# Side-chain swaps in a nanobody designed against an HPt domain-containing protein

The target was an HPt domain-containing protein from a Chloroflexota bacterium.

Target sequence: MYVFNISIRVLDNYILRVGILQSMDDFDVEEWAEMQTKYVTHIISEIPKIKAALNSKDYEGLRIFGHNIKGSGGMYGFDDVTDVGFKMESLAKAEDFNSLEAVVGELETIINAKNCK

Starting nanobody, numbered sequentially along the chain: QVQLQESGGGLVQAGGSLRLSCTVSGRTSRPYILGWFRQAAGKGREFVAAMVIVNGTTYHTDSVKGRFTISKDSAKNTMYLQMNSLKPEDTAVYYCAHKRLTFGSGDFDDVDNWGQGTQVTVSS

This is the structural model for those sequences.
């Protein structure tokens, strides 16, 4: 019954919705949340490879990964991932193992916190 | 399908300012990126700036950082490129670009739709 009840408030909302055909901000909220979750899950799946690259001192592999998350973190609303990517890329270029070890730990901590949500 | 219409190009003296507009129409429920590319005569099309529309995150190429600002007015379905301190090397055709957000990529190399372009000419 209330779904089809036409009142002034319901009619006003209907008119406003019809008058606003399309907005650049109209996104499927569930699809966006799913994309963010998939991004987080993807980064988690990469952690073992990044740890292996760290242990084998594969600095070029770490640089490439850092570059990629620097570029992608903000796209999914994760500025902290972007910041870690910047640090990782820079430290990999400098071949600074101890600082890279700390940054890999930082990445794991922040990404696991997003996965628990 | 997303449709893009640029405007605001023209002739401007070095040191001057210009604001480009890109009006977006059509329907999409997927998150997307709107951006600006430019192409100088005899050169390839190069990335200038972009905005992830769902969250407002912006990117700029190094040569325009501090001079160009990307913004949006959602009420007008319009993205802007404010260009300040213009230099002759900024002379190019500027294109609005639409790209669906792709999983795992941080690069802006797979544009889904282009606008028609608008000429910006910066005289010395």
């Amino acid at each position: 019954m209330y779904v089809f009840n036409i009142s002034i408030r319901v009619l006003d909302n209907y008119i406003l919705r019809v008058g606003i055909l399309q907005s650049m901000d109209d996104f499927d909220v569930e699809e966006w949340a799913e994309m963010q979750t998939k991004y987080v899950t993807h980064i988690i799946s990469e952690i073992p490879k990044i740890k292996a690259a760290l242990n084998s001192k594969d600095y070029e592999g770490l640089r490439i990964f850092g570059h990629n998350i620097k570029g992608s973190g903000g796209m999914y609303g994760f500025d902290d991932v972007t910041d870690v990517g910047f640090k990782m890329e820079s430290l990999a270029k400098a071949e600074d193992f101890n600082s890279l070890e700390a940054v890999v730990g930082e990445l794991e901590t922040i990404i696991n916190a997003k996965n628990c949500k | 399908q997303v449709q893009l219409q640029e405007s605001g190009g023209g002739l401007v003296q070095a040191g001057g300012s210009l604001r480009l507009s890109c009006t977006v129409s059509g329907r999409t429920s997927r998150p997307y990126i709107l951006g600006w590319f430019r192409q100088a005569a005899g050169k390839g099309r190069e990335f200038v700036a972009a905005m992830v529309i769902v969250n407002g995150t912006t990117y700029h190429t190094d040569s325009v950082k501090g001079r160009f600002t990307i913004s949006k007015d959602s009420a007008k379905n319009t993205m802007y490129l404010q260009m300040n301190s213009l230099k002759p090397e900024d002379t190019a055709v500027y294109y609005c670009a639409h790209k669906r957000l792709t999983f795992g990529s941080g690069d802006f190399d797979d544009v889904d739709n282009w606008g028609q372009g608008t000429q910006v000419t910066v005289s010395s």

All structures and binding effects were computed rather than measured, and may be mistaken.

## 1. Arg30→Gly + Leu101→Pro

Arg30→Gly + Leu101→Pro scored below the starting design, which remained the running best. Binder Arg30 in CDR1 had formed a salt bridge with target Glu31, while Leu101 in CDR3 had rested against target Trp32, Met35, Met75 and Tyr76. The variant could not be placed reliably on the target. Glycine removed a charge and proline restricted the backbone beside a hydrophobic patch, so either could have been responsible.

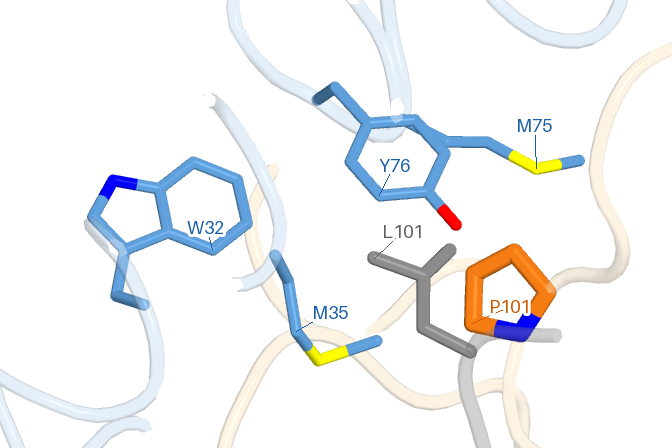
Binder Leu101→Pro, with the old side chain gray, the new one orange, and target Trp32, Met35, Met75 and Tyr76 blue. In every panel, a dashed line is a polar contact in that particular model; only those that persist from model to model count as bonds in the text.

## 2. Arg27→Gly + Asn55→Tyr

Arg27→Gly + Asn55→Tyr was predicted to impair binding and was dropped. Binder Arg27 in CDR1 had lain against target Gln22, and Asn55 in CDR2 had hydrogen-bonded to the backbone of target Gly74 and Met75. No dependable model of the new contacts emerged. A small amide may have suited that stretch of backbone better than a bulky ring, although the glycine could also have contributed.

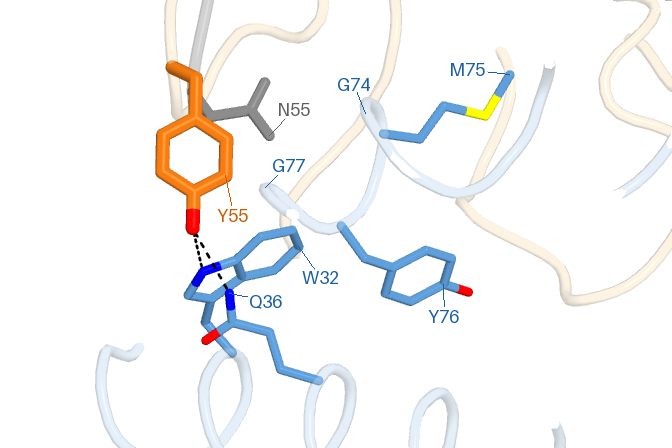
Binder Asn55→Tyr with target Trp32, Gly74, Met75 and Tyr76.

## 3. Ser29→Leu + Gly106→Glu

Predicted affinity was higher with Ser29→Leu + Gly106→Glu, and this variant became the running best. In CDR1, Leu29 kept the serine's main-chain hydrogen bond to the backbone of target Asp28 and added contact with target Asp26 and Phe27. In CDR3, Glu106 settled against target Ser72, which glycine had only grazed. Binder Pro31 also gained contact with target Glu31, while binder Phe103 lost its backbone hydrogen bond to target Tyr76. The larger side chains probably covered more target surface, but their contributions were not separated.

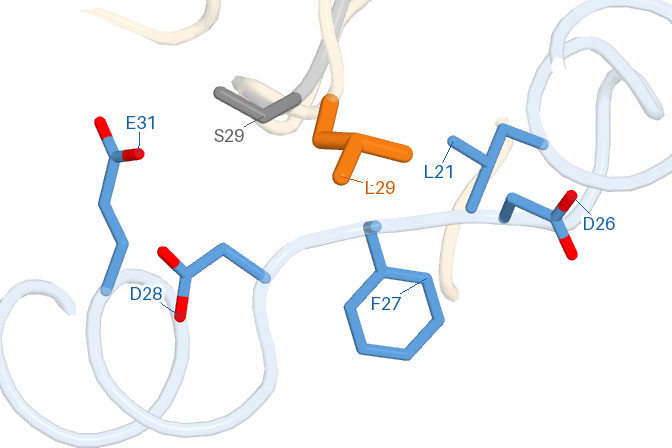
Binder Ser29→Leu with target Asp26, Phe27, Asp28 and Glu31.

## 4. Leu29→Ser + Asn55→Arg

Leu29→Ser + Asn55→Arg scored far below the running best and was discarded. Its binding position was uncertain. Restoring serine removed the leucine that had reached target Asp26 and Phe27, while arginine put a long, charged chain where a compact amide had bonded to the target backbone. Because the starting design had accommodated serine, the arginine was the likelier cause of so large a drop.

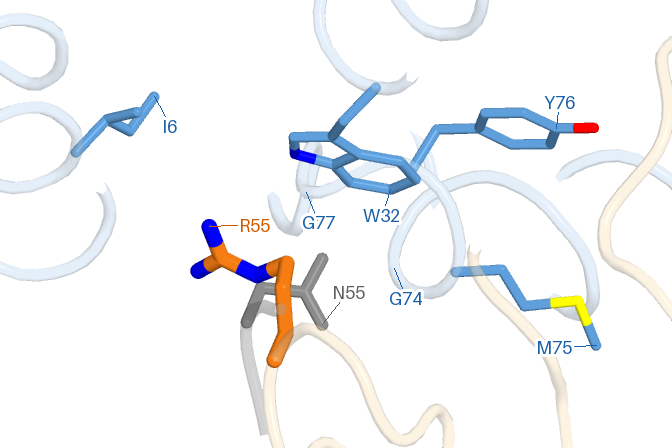
Binder Asn55→Arg with target Trp32, Gly74, Met75 and Tyr76.

## 5. Tyr59→Trp + Gly104→Lys

The predicted effect of Tyr59→Trp + Gly104→Lys was negative, and neither swap was kept. Binder Tyr59 in CDR2 had leaned on target Met75 and hydrogen-bonded to the backbone of target Gly71 and Met75. Tryptophan preserved the packing but not the bonds, plausibly because it lacked the hydroxyl. Lys104 in CDR3 only brushed target Met75, much as glycine had brushed target Tyr76, and appeared to offer little in return.

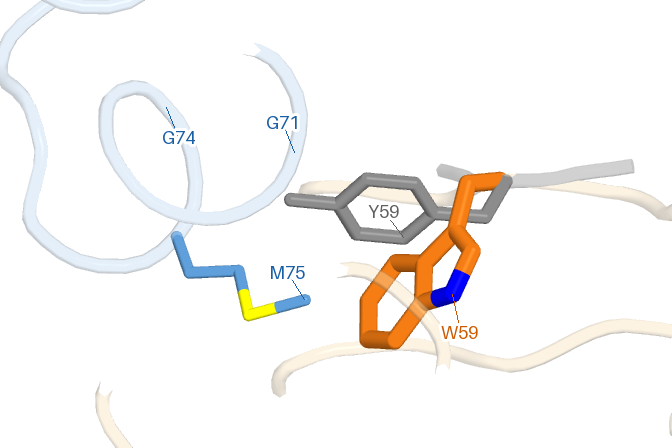
Binder Tyr59→Trp with target Gly71, Gly74 and Met75.

## 6. Ile53→Gly + Phe103→Trp

Ile53→Gly + Phe103→Trp was far inferior by the score, leaving the running best unchanged. Binder Ile53 in CDR2 had contacted target Met24, and Phe103 in CDR3 had lain along target Lys38, Tyr39 and His42. The variant yielded no trustworthy complex. Glycine may have left a gap beside the methionine, or tryptophan may have been too broad for the helical surface.

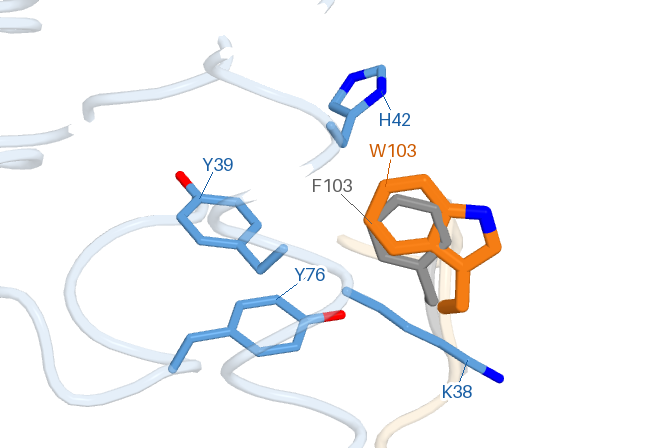
Binder Phe103→Trp with target Lys38, Tyr39, His42 and Tyr76.

## 7. Leu101→Glu + Phe108→Leu

With Leu101→Glu + Phe108→Leu, predicted affinity was much lower, and the pair was rejected. In the running best, binder Leu101 touched target Trp32, Met35 and Met75, and Phe108, also in CDR3, shared the Met75 contact. The new contacts could not be established. Burying a carboxylate among aromatic and methionine side chains would be costly and offered a likely explanation, though losing the phenylalanine ring could also have mattered.

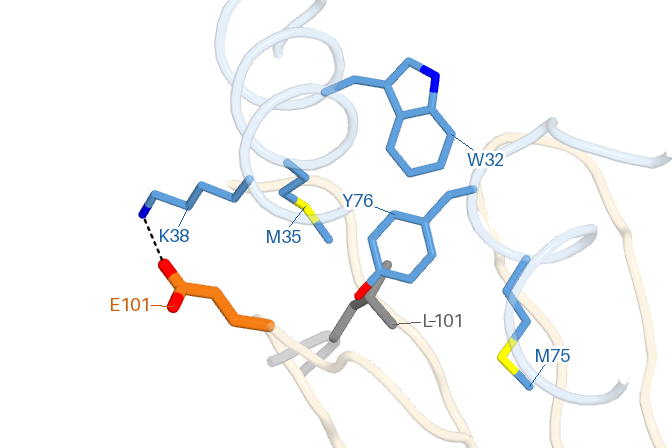
Binder Leu101→Glu with target Trp32, Met35, Met75 and Tyr76.

## 8. Tyr59→Ile

On its own, Tyr59→Ile was predicted to impair binding, so tyrosine stayed. Isoleucine made no persistent target contact, giving up both the packing against target Met75 and the hydrogen bonds to the nearby backbone. Other contacts also lapsed, including binder Tyr32 with target Met24 and binder Leu101 with target Met75. This isolated swap suggested that the site favored tyrosine's reach and polar tip over a short, branched side chain.

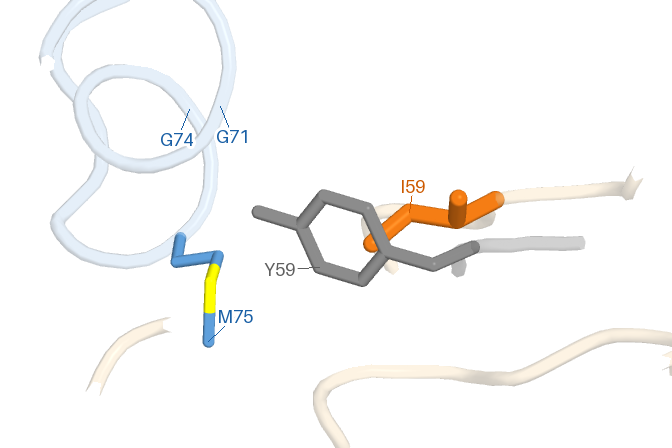
Binder Tyr59→Ile with target Gly71, Gly74 and Met75.

## 9. Ile53→Glu + Tyr59→Leu

Ile53→Glu + Tyr59→Leu had a strongly negative predicted effect and was set aside. No reliable binding arrangement was found. Leucine, like isoleucine, could not supply the tyrosine's side-chain hydrogen bonds. Glutamate introduced a charge where binder Ile53 had met the nonpolar side chain of target Met24, which may explain why the drop exceeded that of variant 8.

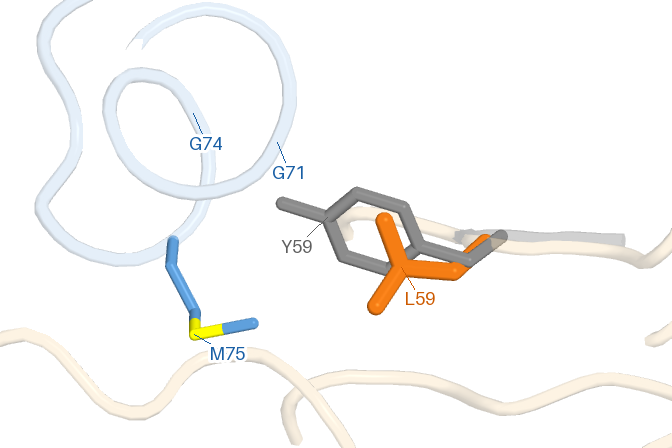
Binder Tyr59→Leu, overlaid on the earlier design's pose, with target Gly71, Gly74 and Met75.

## 10. Arg27→Gln + Ile53→Arg

Arg27→Gln + Ile53→Arg scored far below the running best and was not retained. The swaps replaced the binder residues touching target Gln22 and Met24, respectively, and the resulting complex was too uncertain to interpret. Glycine, glutamate and arginine at binder position 53 had now all accompanied large losses. That pointed to a need for a hydrophobic partner for target Met24, although each had come with another swap.

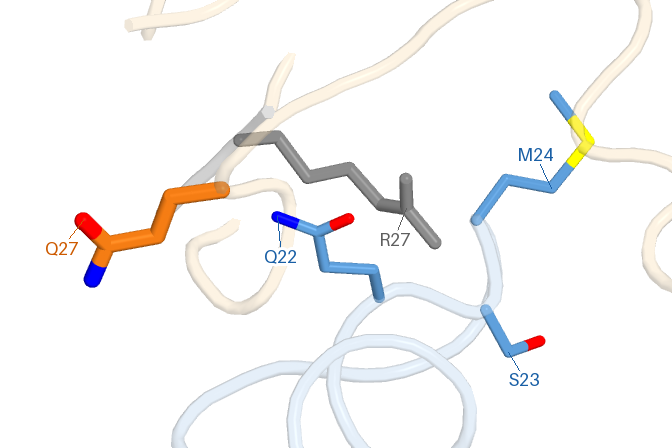
Binder Arg27→Gln, overlaid on the earlier design's pose, with target Gln22, Ser23 and Met24.

## 11. Arg27→Thr

Arg27→Thr was predicted to improve binding and joined Leu29 and Glu106 in the running best. Whereas arginine had rested against target Gln22, threonine only skimmed target Gln22, Ser23 and Met24. Binder Val24 gained contact with target Met24, and target Met75 exchanged contact with binder Leu101 for contact with binder Glu106. These shifts did not clearly explain the gain. Arginine was evidently dispensable here, which cast further suspicion on the partner swaps in variants 2 and 10.

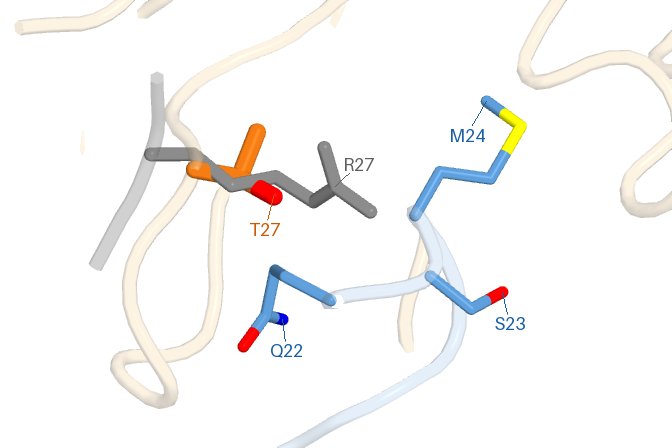
Binder Arg27→Thr with target Gln22, Ser23 and Met24.

## 12. Thr57→Phe + Phe103→Leu

Thr57→Phe + Phe103→Leu was superior by the score, and both swaps entered the running best. In CDR2, Phe57 gave up the threonine's hydrogen bond to the backbone of target Gly74 but spread across both Gly74 and Met75. Binder Leu103 retained target Tyr39 and Lys38, released target His42 and recovered the backbone hydrogen bond to target Tyr76. Binder Tyr59 lost its bond to target Gly71, and binder Phe108 left target Met75. Broader packing at position 57, an easier fit at 103, or both may have outweighed those losses.

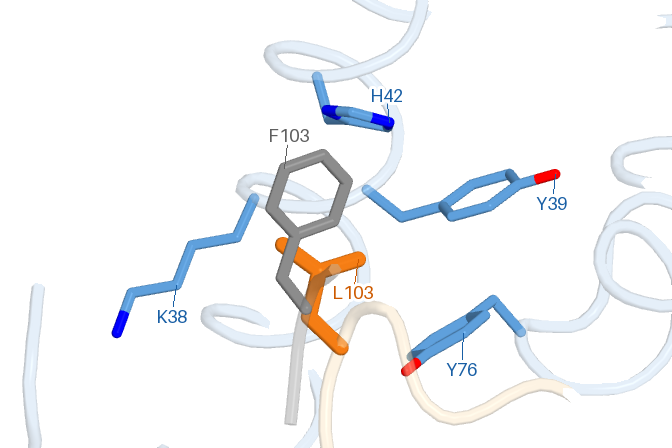
Binder Phe103→Leu with target Lys38, Tyr39, His42 and Tyr76.

## 13. Pro31→Lys + Leu101→Ile

Predicted affinity was far lower for Pro31→Lys + Leu101→Ile, and the running best stood. Binder Pro31 in CDR1 had nestled against target Glu31, Trp32 and Met35, and binder Leu101 against target Trp32, Met35 and Tyr76. The variant had no well-defined position on the target. Both swaps altered partners of the same hydrophobic patch, where a flexible, charged lysine or isoleucine's branching near the backbone could have spoiled the fit.

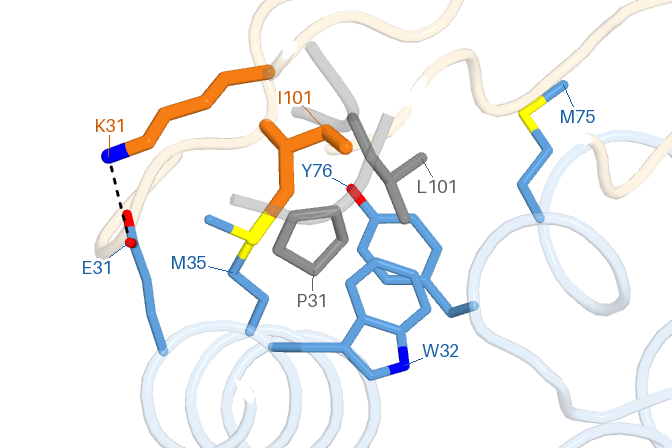
Binder Pro31→Lys + Leu101→Ile with target Glu31, Trp32, Met35, Met75 and Tyr76.

## 14. Thr27→Phe + Leu101→Met

Thr27→Phe + Leu101→Met scored about level with the running best and did not replace it. Binder Met101 reproduced the leucine's contacts with target Trp32, Met35 and Tyr76, as might be expected of a flexible nonpolar chain. Binder Phe27 pressed more closely on target Ser23 and Met24 than threonine had, but binder Val24 lost its contact with that methionine. The swaps may each have been neutral or may have cancelled out.

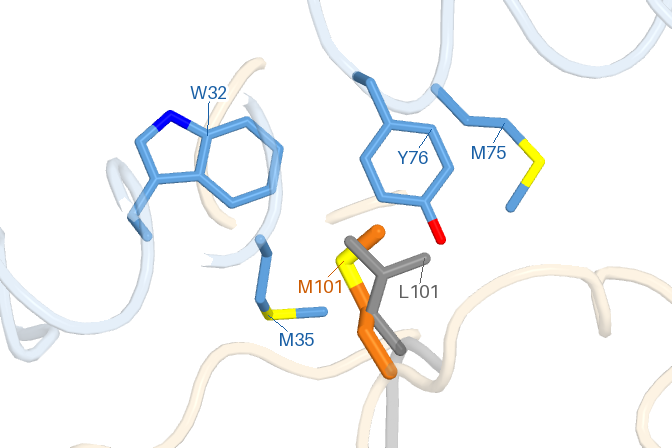
Binder Leu101→Met with target Trp32, Met35, Met75 and Tyr76.

## 15. Pro31→Ser + Val52→Ile

Pro31→Ser + Val52→Ile was predicted to impair binding severely and was dropped. Its contacts could not be modelled with confidence. Serine removed the rigid ring that had sat against target Trp32 and Met35, while isoleucine added bulk where Val52 in CDR2 had touched target Met75. Together with variant 13, this suggested that the proline mattered, without excluding crowding at position 52.

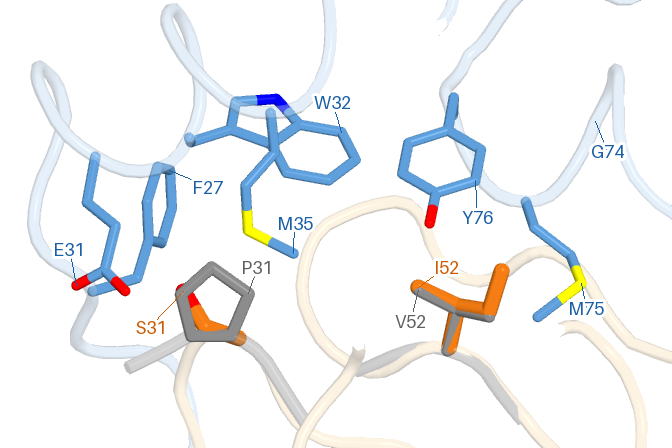
Binder Pro31→Ser + Val52→Ile, overlaid on the earlier design's pose, with target Glu31, Trp32, Met35 and Met75.

## 16. Asn55→Tyr + Leu101→Ile

Asn55→Tyr + Leu101→Ile was far inferior to the running best by the score and was rejected. Binder Tyr55 hydrogen-bonded to the backbone of target Gly74, Met75 and Gly77 and lay against target Trp32, Tyr76 and Gly77. Binder Ile101 kept the leucine's partners, so the contacts did not explain the loss. Both swaps had appeared in earlier unfavorable pairs, and either might have introduced strain.

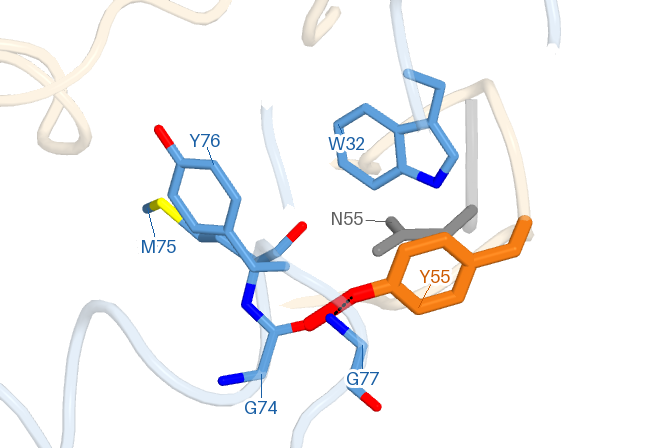
Binder Asn55→Tyr with target Trp32, Gly74, Met75, Tyr76 and Gly77.

## Final design and target preferences

Variant 12 was the best overall, carrying Arg27→Thr + Ser29→Leu + Thr57→Phe + Phe103→Leu + Gly106→Glu. It scored far above the starting design, and its interface was predicted with moderate confidence.

Final sequence: QVQLQESGGGLVQAGGSLRLSCTVSGTTLRPYILGWFRQAAGKGREFVAAMVIVNGFTYHTDSVKGRFTISKDSAKNTMYLQMNSLKPEDTAVYYCAHKRLTLGSEDFDDVDNWGQGTQVTVSS

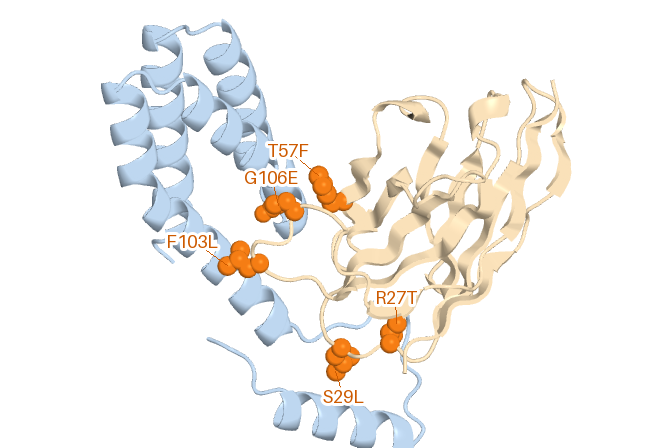
The final complex, with the target pale blue, the binder pale orange and the side chains that differ from the start as orange spheres.

The predictions favored nonpolar side chains over the target's methionines and aromatic residues. On the binder, these were Pro31 and leucine, or perhaps methionine, at 101 against target Trp32 and Met35; Ile53 against target Met24; and Val52 and Phe57 against target Met75. Binder Leu29 and Val54 covered target Phe27, and binder Leu103 met target Lys38 and Tyr39. Most of these preferences were inferred from paired swaps, and Val54 was never varied.

The favored polar residues were binder Asn55 and Tyr59, near the target backbone around Met75, although Tyr59 was not among the final design's steady contacts. Threonine was preferred to arginine at binder position 27. Binder Arg30 kept its salt bridge to target Glu31, and the untested framework residues Lys72, Ser74 and Asn77 made polar contacts with the target loop at Met24 and Asp25.

The predictions argued against charge or glycine at binder position 53, glutamate, proline or isoleucine at 101, bulky residues at 55, and replacement of Pro31 or Tyr59. They appeared to favor side chains matched in shape and polarity to their site, since added contacts alone did not ensure higher predicted affinity.